# Designing a minibinder for a response regulator receiver domain

The target is a response regulator receiver domain-containing protein from Desulfovibrionaceae.

Target sequence: MEKSSKGIIKVLVVDDEERFRKTTVRMLKDKGLVVDDAADGAIALEKLAEGDFDVVLLDIKMPGLSGEETFHRIQQNSFDVETVFLSGHVSLNRAVDLIQHGAFDYILKPASFQDIFKKIQKAYDQKMLRNGKIDIHDLLSNPE

Starting binder sequence: MHLVEGLDKKNRPFRVIGELKRVNKIASDTALFKFLDLSGRYVIVEISKQDVDTGRIRMEFLQ

In silico complex, binder last:
């Protein structure tokens, strides 16, 4: 078992809009994160089953398997990830409901990279505390 | 899994064993922690840095 310590954040970016998805992946990688992507929910679930991710950035509105359906399957499969939703104004009520059911948070589109990065960092800290990789003192000492 | 124990805001002893489901920071030094306990019930505990520093509330990772 690896020693308990903060590691490199591993992120899966799930969005059917290729330009946004690829730009986000590039910017997160430039920040030193380990990043993969998926153009739809089915591919996302395959990658989650095969890899260790800390945070999933998940668009709610996607053709085929929606973000909400994808999140439901993440929970059914007990994948240990924190989900941050990307939501347009039309989908905002659904995002709020999903947070009440265990998603970490949402980001309203159009999303700034600063907001995306900050939410990913906060989601990662929650996972780290949940898994005993940091303690409560570490979490309560960090500025927001 | 975590064990959380100590005194609540009304100075009543409490003890929770469960899976941490959510952390909501409500101030720079204080957060709400939502646990799913072993009986399947959700329990919310407010913990400040002072609670931890003084030993009023303790949280341990179990394994």
């Amino acid at each position: 078992m690896e020693k308990s310590s903060k590691g490199i954040i591993k992120v899966l970016v799930v969005d059917d809009e290729e330009r946004f998805r690829k730009t986000t992946v590039r910017m997160l990688k430039d920040k030193g994160l380990v990043v993969d992507d998926a153009a739809d929910g089915a591919i996302a679930l395959e990658k989650l089953a095969e890899g260790d991710f800390d945070v999933v950035l998940l668009d709610i509105k996607m053709p085929g398997l929606s973000g909400e359906e994808t999140f439901h399957r993440i929970q059914q499969n007990s994948f240990d990830v924190e989900t941050v939703f990307l939501s347009g104004h039309v989908s905002l009520n659904r995002a709020v409901d999903l947070i009440q059911h265990g998603a970490f948070d949402y980001i309203l589109k159009p999303a700034s990279f600063q907001d995306i990065f900050k939410k990913i960092q906060k989601a990662y800290d929650q996972k780290m505390l949940r898994n005993g990789k940091i303690d409560i003192h570490d979490l309560l000492s960090n500025p927001e | 899994m975590h064990l959380v124990e100590g005194l609540d805001k009304k100075n009543r002893p409490f003890r929770v064993i469960g899976e941490l489901k959510r952390v909501n920071k409500i101030a720079s030094d204080t957060a709400l922690f939502k646990f799913l306990d072993l009986s399947g019930r959700y329990v919310i505990v407010e913990i400040s840095k002072q609670d931890v520093d003084t030993g009023r509330i303790r949280m341990e990772f179990l394994q």

All structures and outcomes here are computed predictions, untested by experiment.

## The binder's second and third strands

Step 1. Is K25R a gain-of-affinity mutation?

Prediction: yes, affinity improves, and K25R is kept. The binder's Lys25, on strand 2, hydrogen-bonds to the backbone of target Asn142 and rests against Glu144. Arginine keeps that bond and adds one to the Leu139 backbone. Its guanidinium group can serve several carbonyls at once, which probably outweighs sitting near the target's positive Lys122.

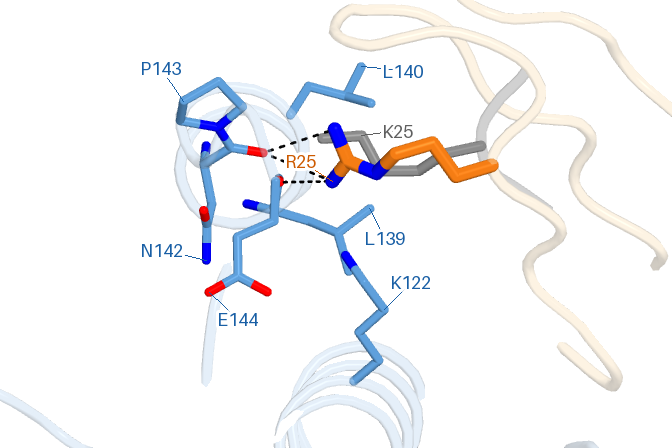
K25R, with the old side chain gray, the new one orange, and target residues including Lys122, Leu139 and Asn142 blue. The close-ups each come from a single predicted structure, whose polar contacts are dashed; the description keeps to bonds found in a majority of the models.

Step 2. Would L20A disrupt binding?

Prediction: yes, severely. The binder's Leu20, also on strand 2, lies against target Leu129 and Arg130. With alanine, the model cannot place the binder reliably, suggesting that a methyl group is too small to cover this patch.

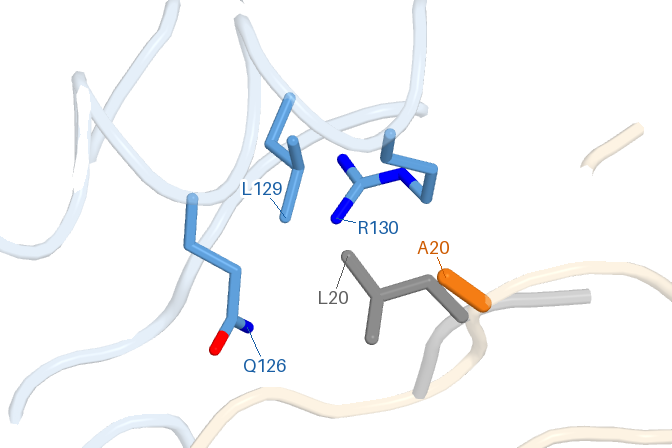
L20A beside target Gln126, Leu129 and Arg130.

Step 3. How does F33V fare against the best design so far?

Prediction: it fares far better and is carried forward. The binder's Phe33, on strand 3, contacts target Leu129, Ile136 and Leu139, whereas valine only grazes Ile136. Meanwhile, binder Val23 gains contact with Leu129 and Leu139, and Arg25 bonds to the Leu140 backbone, although binder Lys49 and Val52 lose touch with Ser141 and Ile136, respectively. The bulky ring may have been keeping strand 2 from settling against the target.

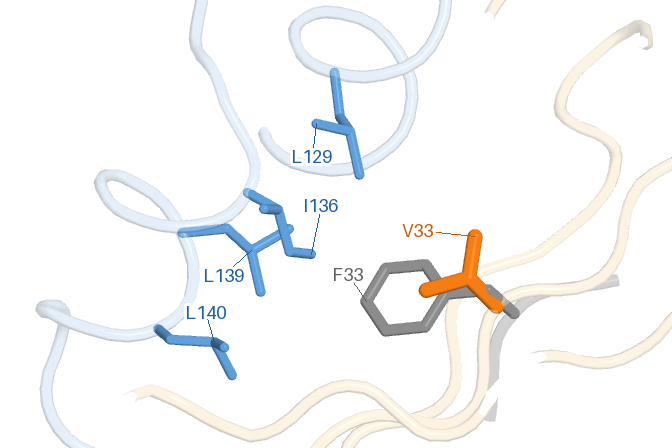
F33V with target Leu129, Ile136, Leu139 and Leu140.

Step 4. Does K34L strengthen or weaken binding?

Prediction: it weakens binding. Neither lysine nor leucine at this strand 3 position makes lasting contact with the target, so the contacts leave the result unexplained.

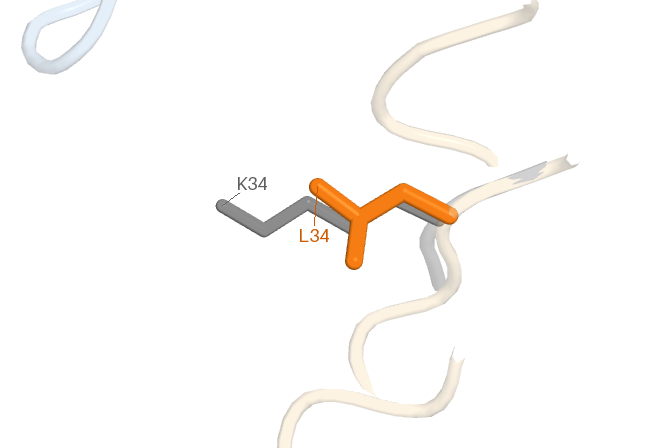
K34L, with no target residue near enough to draw.

## The binder's helix and fourth strand

Step 5. Does K49Y bring a gain in affinity?

Prediction: no, affinity falls sharply. Lys49, in the binder's helix, lies along target His137 and Leu140. Tyrosine keeps both contacts, hydrogen-bonds to His137 and reaches Ser141, while binder Val52 regains Ile136. However, binder Val23 pulls away from target Gln126, Leu129 and Leu139. Accommodating the rigid ring may tilt the binder, trading central packing for gains at the edge.

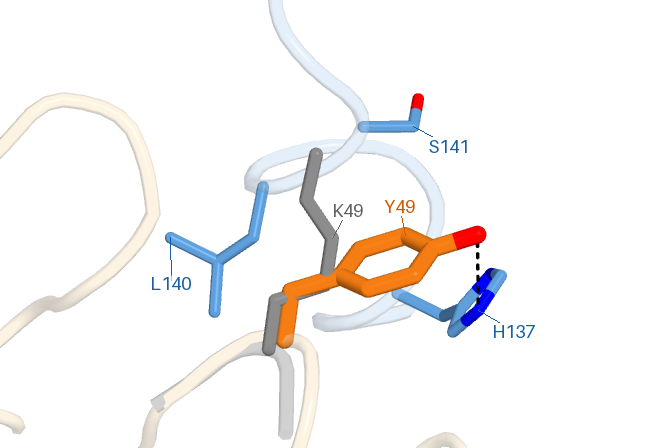
K49Y near target His137, Leu140 and Ser141.

Step 6. Would K49A disrupt binding?

Prediction: yes, binding suffers. Alanine hardly reaches target His137 and Leu140. Taken with the tyrosine result, this suggests that the site suits a long, flexible side chain that can cover both residues without displacing the binder.

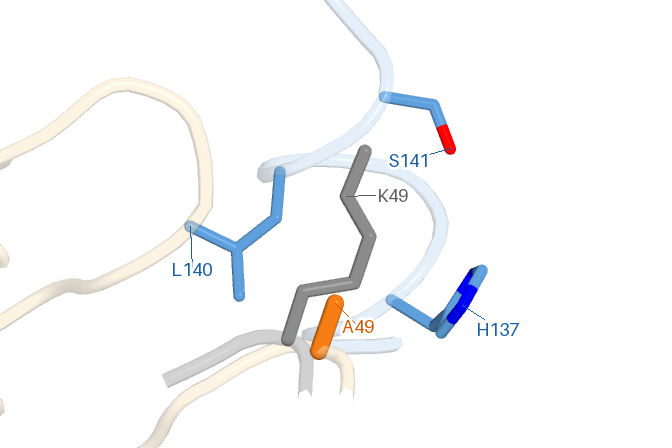
K49A near target His137, Leu140 and Ser141.

Step 7. How does I47M compare with the best design so far?

Prediction: it fares worse. Both side chains at this strand 4 position contact target Ile136. With methionine, binder Lys49 trades Leu140 for Ser141 and Val52 gains Ile136, but Arg25 loses its bond to the Leu140 backbone. The longer, unbranched chain may nudge the binder away from Leu140.

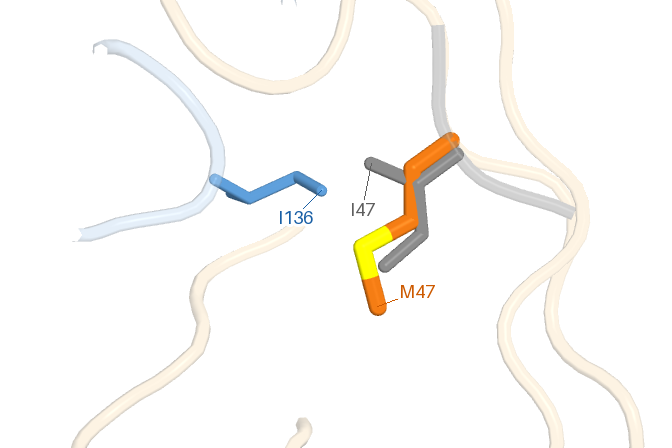
I47M against target Ile136.

## Across the binder's sheet

Step 8. Does F61Q strengthen or weaken binding?

Prediction: it weakens binding greatly. The binder's Phe61, on strand 5, covers target Asn131 and Gly132, and with glutamine no dependable bound arrangement emerges. Glycine leaves the backbone exposed, offering a surface that probably suits a flat ring better than a flexible polar chain.

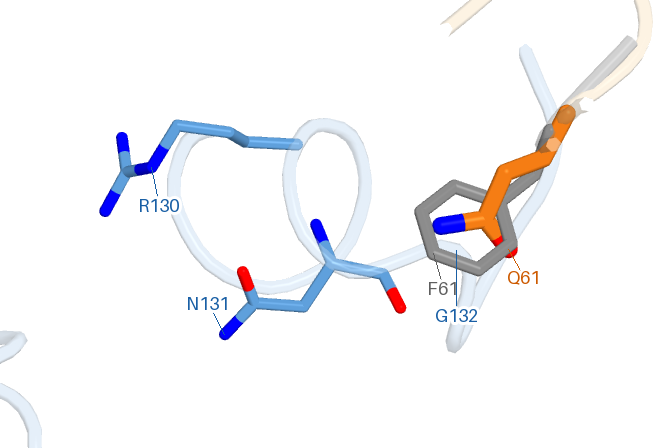
F61Q beside target Arg130, Asn131 and Gly132.

Step 9. Is R22E a gain-of-affinity mutation?

Prediction: no, it reduces affinity greatly. The binder's Arg22 reaches from strand 2 to hydrogen-bond with the backbone of target Ala103 and Phe104. Glutamate loses both bonds and merely brushes Gln126. Backbone carbonyls need a hydrogen-bond donor, so a shorter, negatively charged acceptor is probably a poor partner.

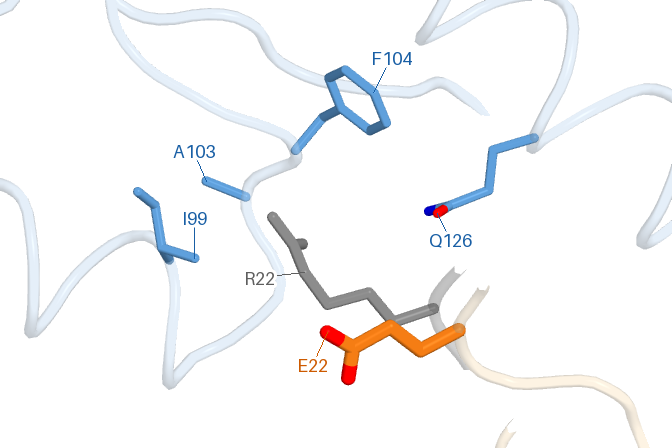
R22E with target Ile99, Ala103, Phe104 and Gln126.

Step 10. Would I47T disrupt binding?

Prediction: yes, binding weakens. Threonine only skims target Ile136 and Leu140, and binder Met59 loses contact with Leu129. Threonine shares isoleucine's branching but is smaller and polar. Since methionine also fell short, both shape and nonpolar bulk seem to matter here.

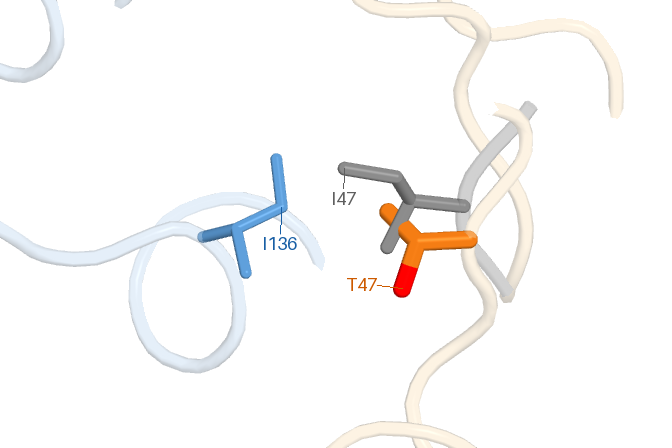
I47T against target Ile136.

Step 11. How does L20I/R22Y/F61M fare against the best design so far?

Prediction: it fares far worse. The model finds no reliable placement for this binder. The mutations simultaneously alter the packing on target Leu129 and Arg130, the bonds to Ala103 and Phe104, and the cover over Asn131 and Gly132, so blame cannot be assigned to any one.

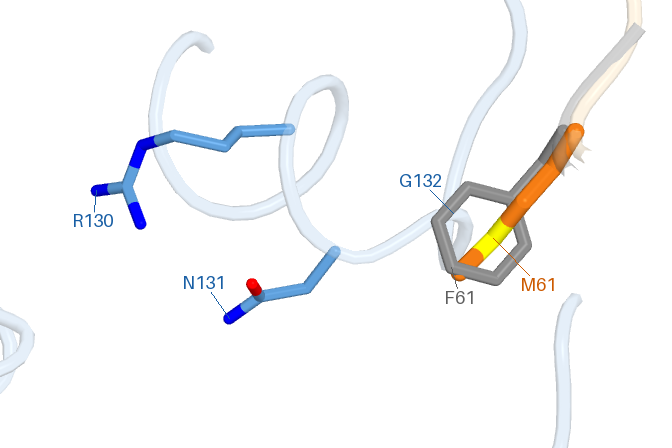
F61M beside target Arg130, Asn131 and Gly132.

Step 12. Does L20V strengthen or weaken binding?

Prediction: neither; binding stays about the same, and the binder retains Leu20. Valine still contacts target Leu129 and Arg130, although binder Val23 loses Gln126 and Leu129. Unlike alanine, it apparently supplies enough nonpolar surface for this patch.

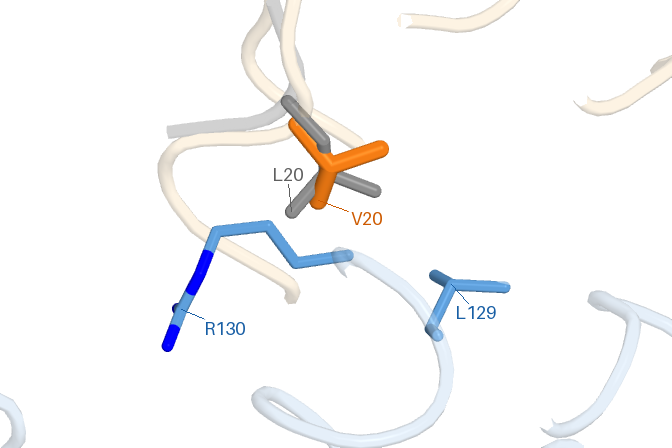
L20V beside target Leu129 and Arg130.

## The helix and the strands around the target's tail

Step 13. Does I44T/Q50N/D53E bring a gain in affinity?

Prediction: yes, affinity improves, and all three mutations are carried forward. Binder positions 44, on strand 4, and 50, in the helix, have no persistent target contact before or after. Also in the helix, Asp53 hydrogen-bonds to target His137, and the longer glutamate both bonds to it and lies against it. That added contact is a plausible cause, but this step does not isolate it.

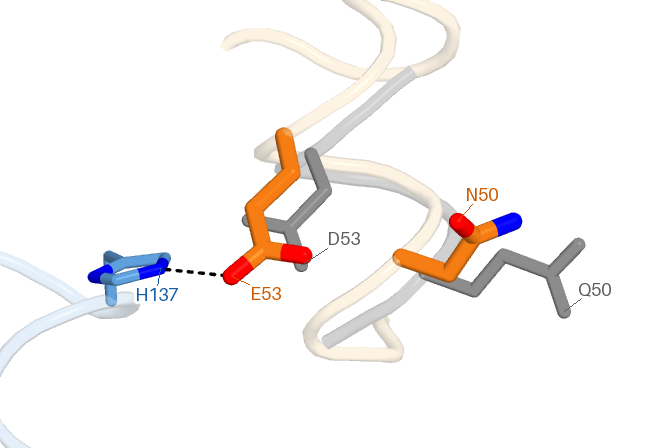
D53E and Q50N with target His137.

Step 14. Would F61K disrupt binding?

Prediction: yes, severely. Lysine still contacts target Asn131 and Gly132, so a change of partners cannot explain the drop. A thin, charged chain is probably a poor substitute for a broad aromatic face.

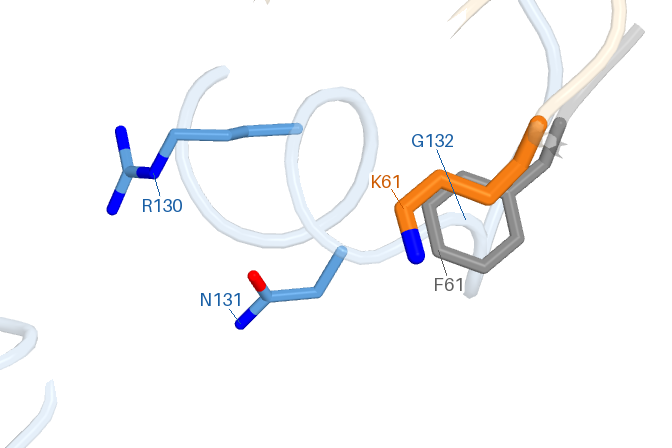
F61K beside target Arg130, Asn131 and Gly132.

Step 15. How does R22K/R25K/E53D compare with the best design so far?

Prediction: it fares worse. Binder Lys22 bonds to the backbone of target Phe104 but misses Ala103. Lys25 keeps the bonds to Leu139 and Asn142, but rests on Leu139 instead of Leu140 and Glu144. Asp53 keeps only its hydrogen bond to His137. Elsewhere, binder Val23 loses Gln126 and Leu129, and Lys49 loses His137. Every charge is conserved, suggesting that reach and shape matter, though the individual effects cannot be separated.

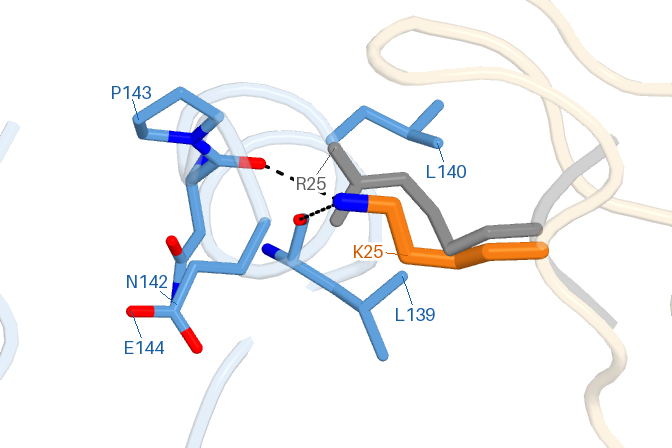
R25K with target Leu139, Leu140, Asn142, Pro143 and Glu144.

Step 16. Does F61Q, now made on the design from step 13, strengthen or weaken binding?

Prediction: it again weakens binding greatly. This time the model places the binder, but glutamine makes only glancing contact with target Arg130, Asn131 and Gly132. The mutations adopted since step 8 do not appear to compensate for losing the ring.

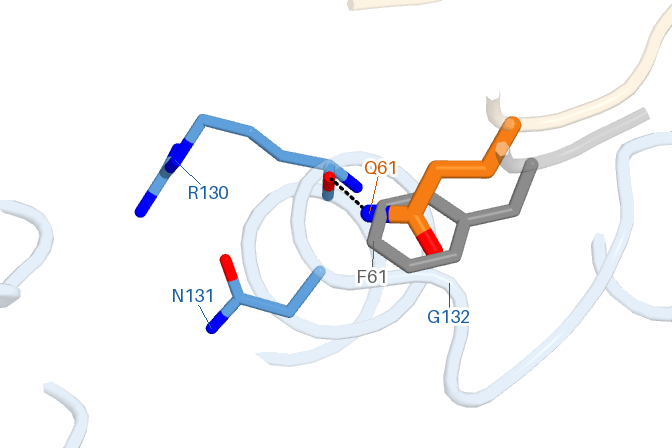
F61Q near target Arg130, Asn131 and Gly132.

Step 17. Does S48T/E53D/F61K bring a gain in affinity?

Prediction: no, affinity drops steeply. On the binder's strand 4, Thr48 grazes target Leu140, as serine did. Asp53 bonds to His137 without packing against it, and Lys61 contacts Asn131 and Gly132. Binder Arg25 gains a salt bridge to Glu144 and Val52 gains Ile136, while Val23 loses Leu139, Arg25 loses Leu140 and Lys49 loses His137. F61K alone was very damaging in step 14, making it the likeliest cause.

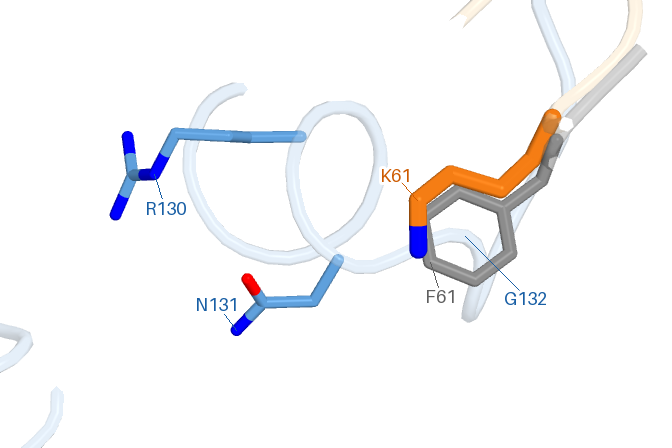
F61K near target Arg130, Asn131 and Gly132.

Step 18. Would L20Q disrupt binding?

Prediction: yes, binding weakens. Glutamine keeps the contacts with target Leu129 and Arg130 and adds a hydrogen bond to the Arg130 backbone, while binder Val23 loses Leu129. Valine also cost that Val23 contact without a clear penalty, so the likelier problem is a polar amide against a greasy patch.

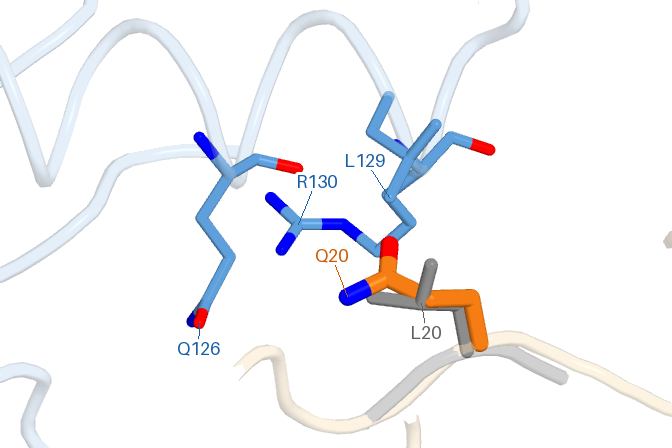
L20Q with target Gln126, Leu129 and Arg130.

Step 19. How does E53Y fare against the best design so far?

Prediction: it fares worse. The binder's Glu53 both bonds to and rests on target His137. Tyrosine holds no lasting contact, and binder Lys49 also loses His137. An acidic side chain seems better able to engage this histidine than a bulky ring.

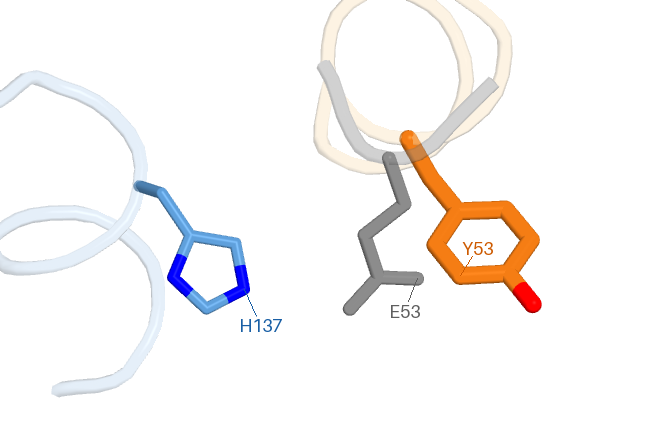
E53Y near target His137.

## What the target wants from a binder

The best design overall is the one from step 13, carrying K25R/F33V/I44T/Q50N/D53E. It is predicted to bind far better than the starting design, and its interface is modelled with confidence.

Final binder sequence: MHLVEGLDKKNRPFRVIGELKRVNRIASDTALVKFLDLSGRYVTVEISKNDVETGRIRMEFLQ

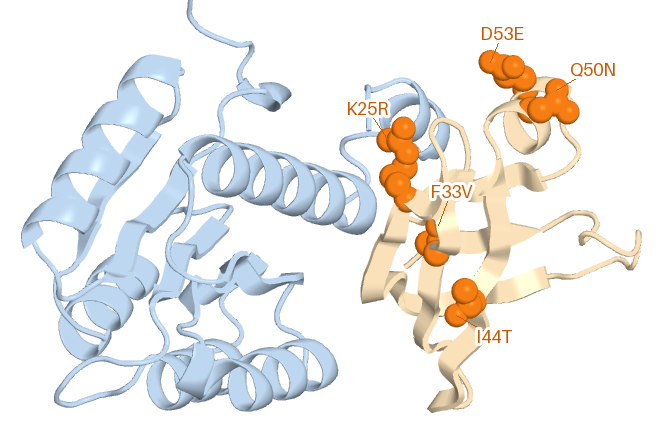
The whole final complex, with the target pale blue, the binder pale orange and side chains that differ from the start as orange spheres.

The predictions favor well-fitted nonpolar side chains against target Leu129, Ile136 and Leu139. Binder position 20 does best with leucine or valine, position 47 with isoleucine, and position 33 with valine rather than phenylalanine. Binder Val23 and Met59 complete this packing, while His2 and Val23 hydrogen-bond to target Leu129 and Gln126, respectively, although these three were never varied.

Around that center, the predictions favor Phe61 over target Asn131 and Gly132, and arginines that reach the target's backbone: Arg22 to Ala103 and Phe104, and Arg25 to Leu139 and Asn142. In the binder's helix, they favor flexible Lys49 along target His137 and Leu140, and an acid at position 53 facing His137, probably glutamate.

They argue against losing the ring at binder position 61, reversing the charge at 22, putting alanine or glutamine at 20, methionine or threonine at 47, alanine or tyrosine at 49, tyrosine at 53, or leucine at 34. An extra hydrogen bond is no guarantee of better predicted binding when the side chain that makes it fits its surroundings poorly.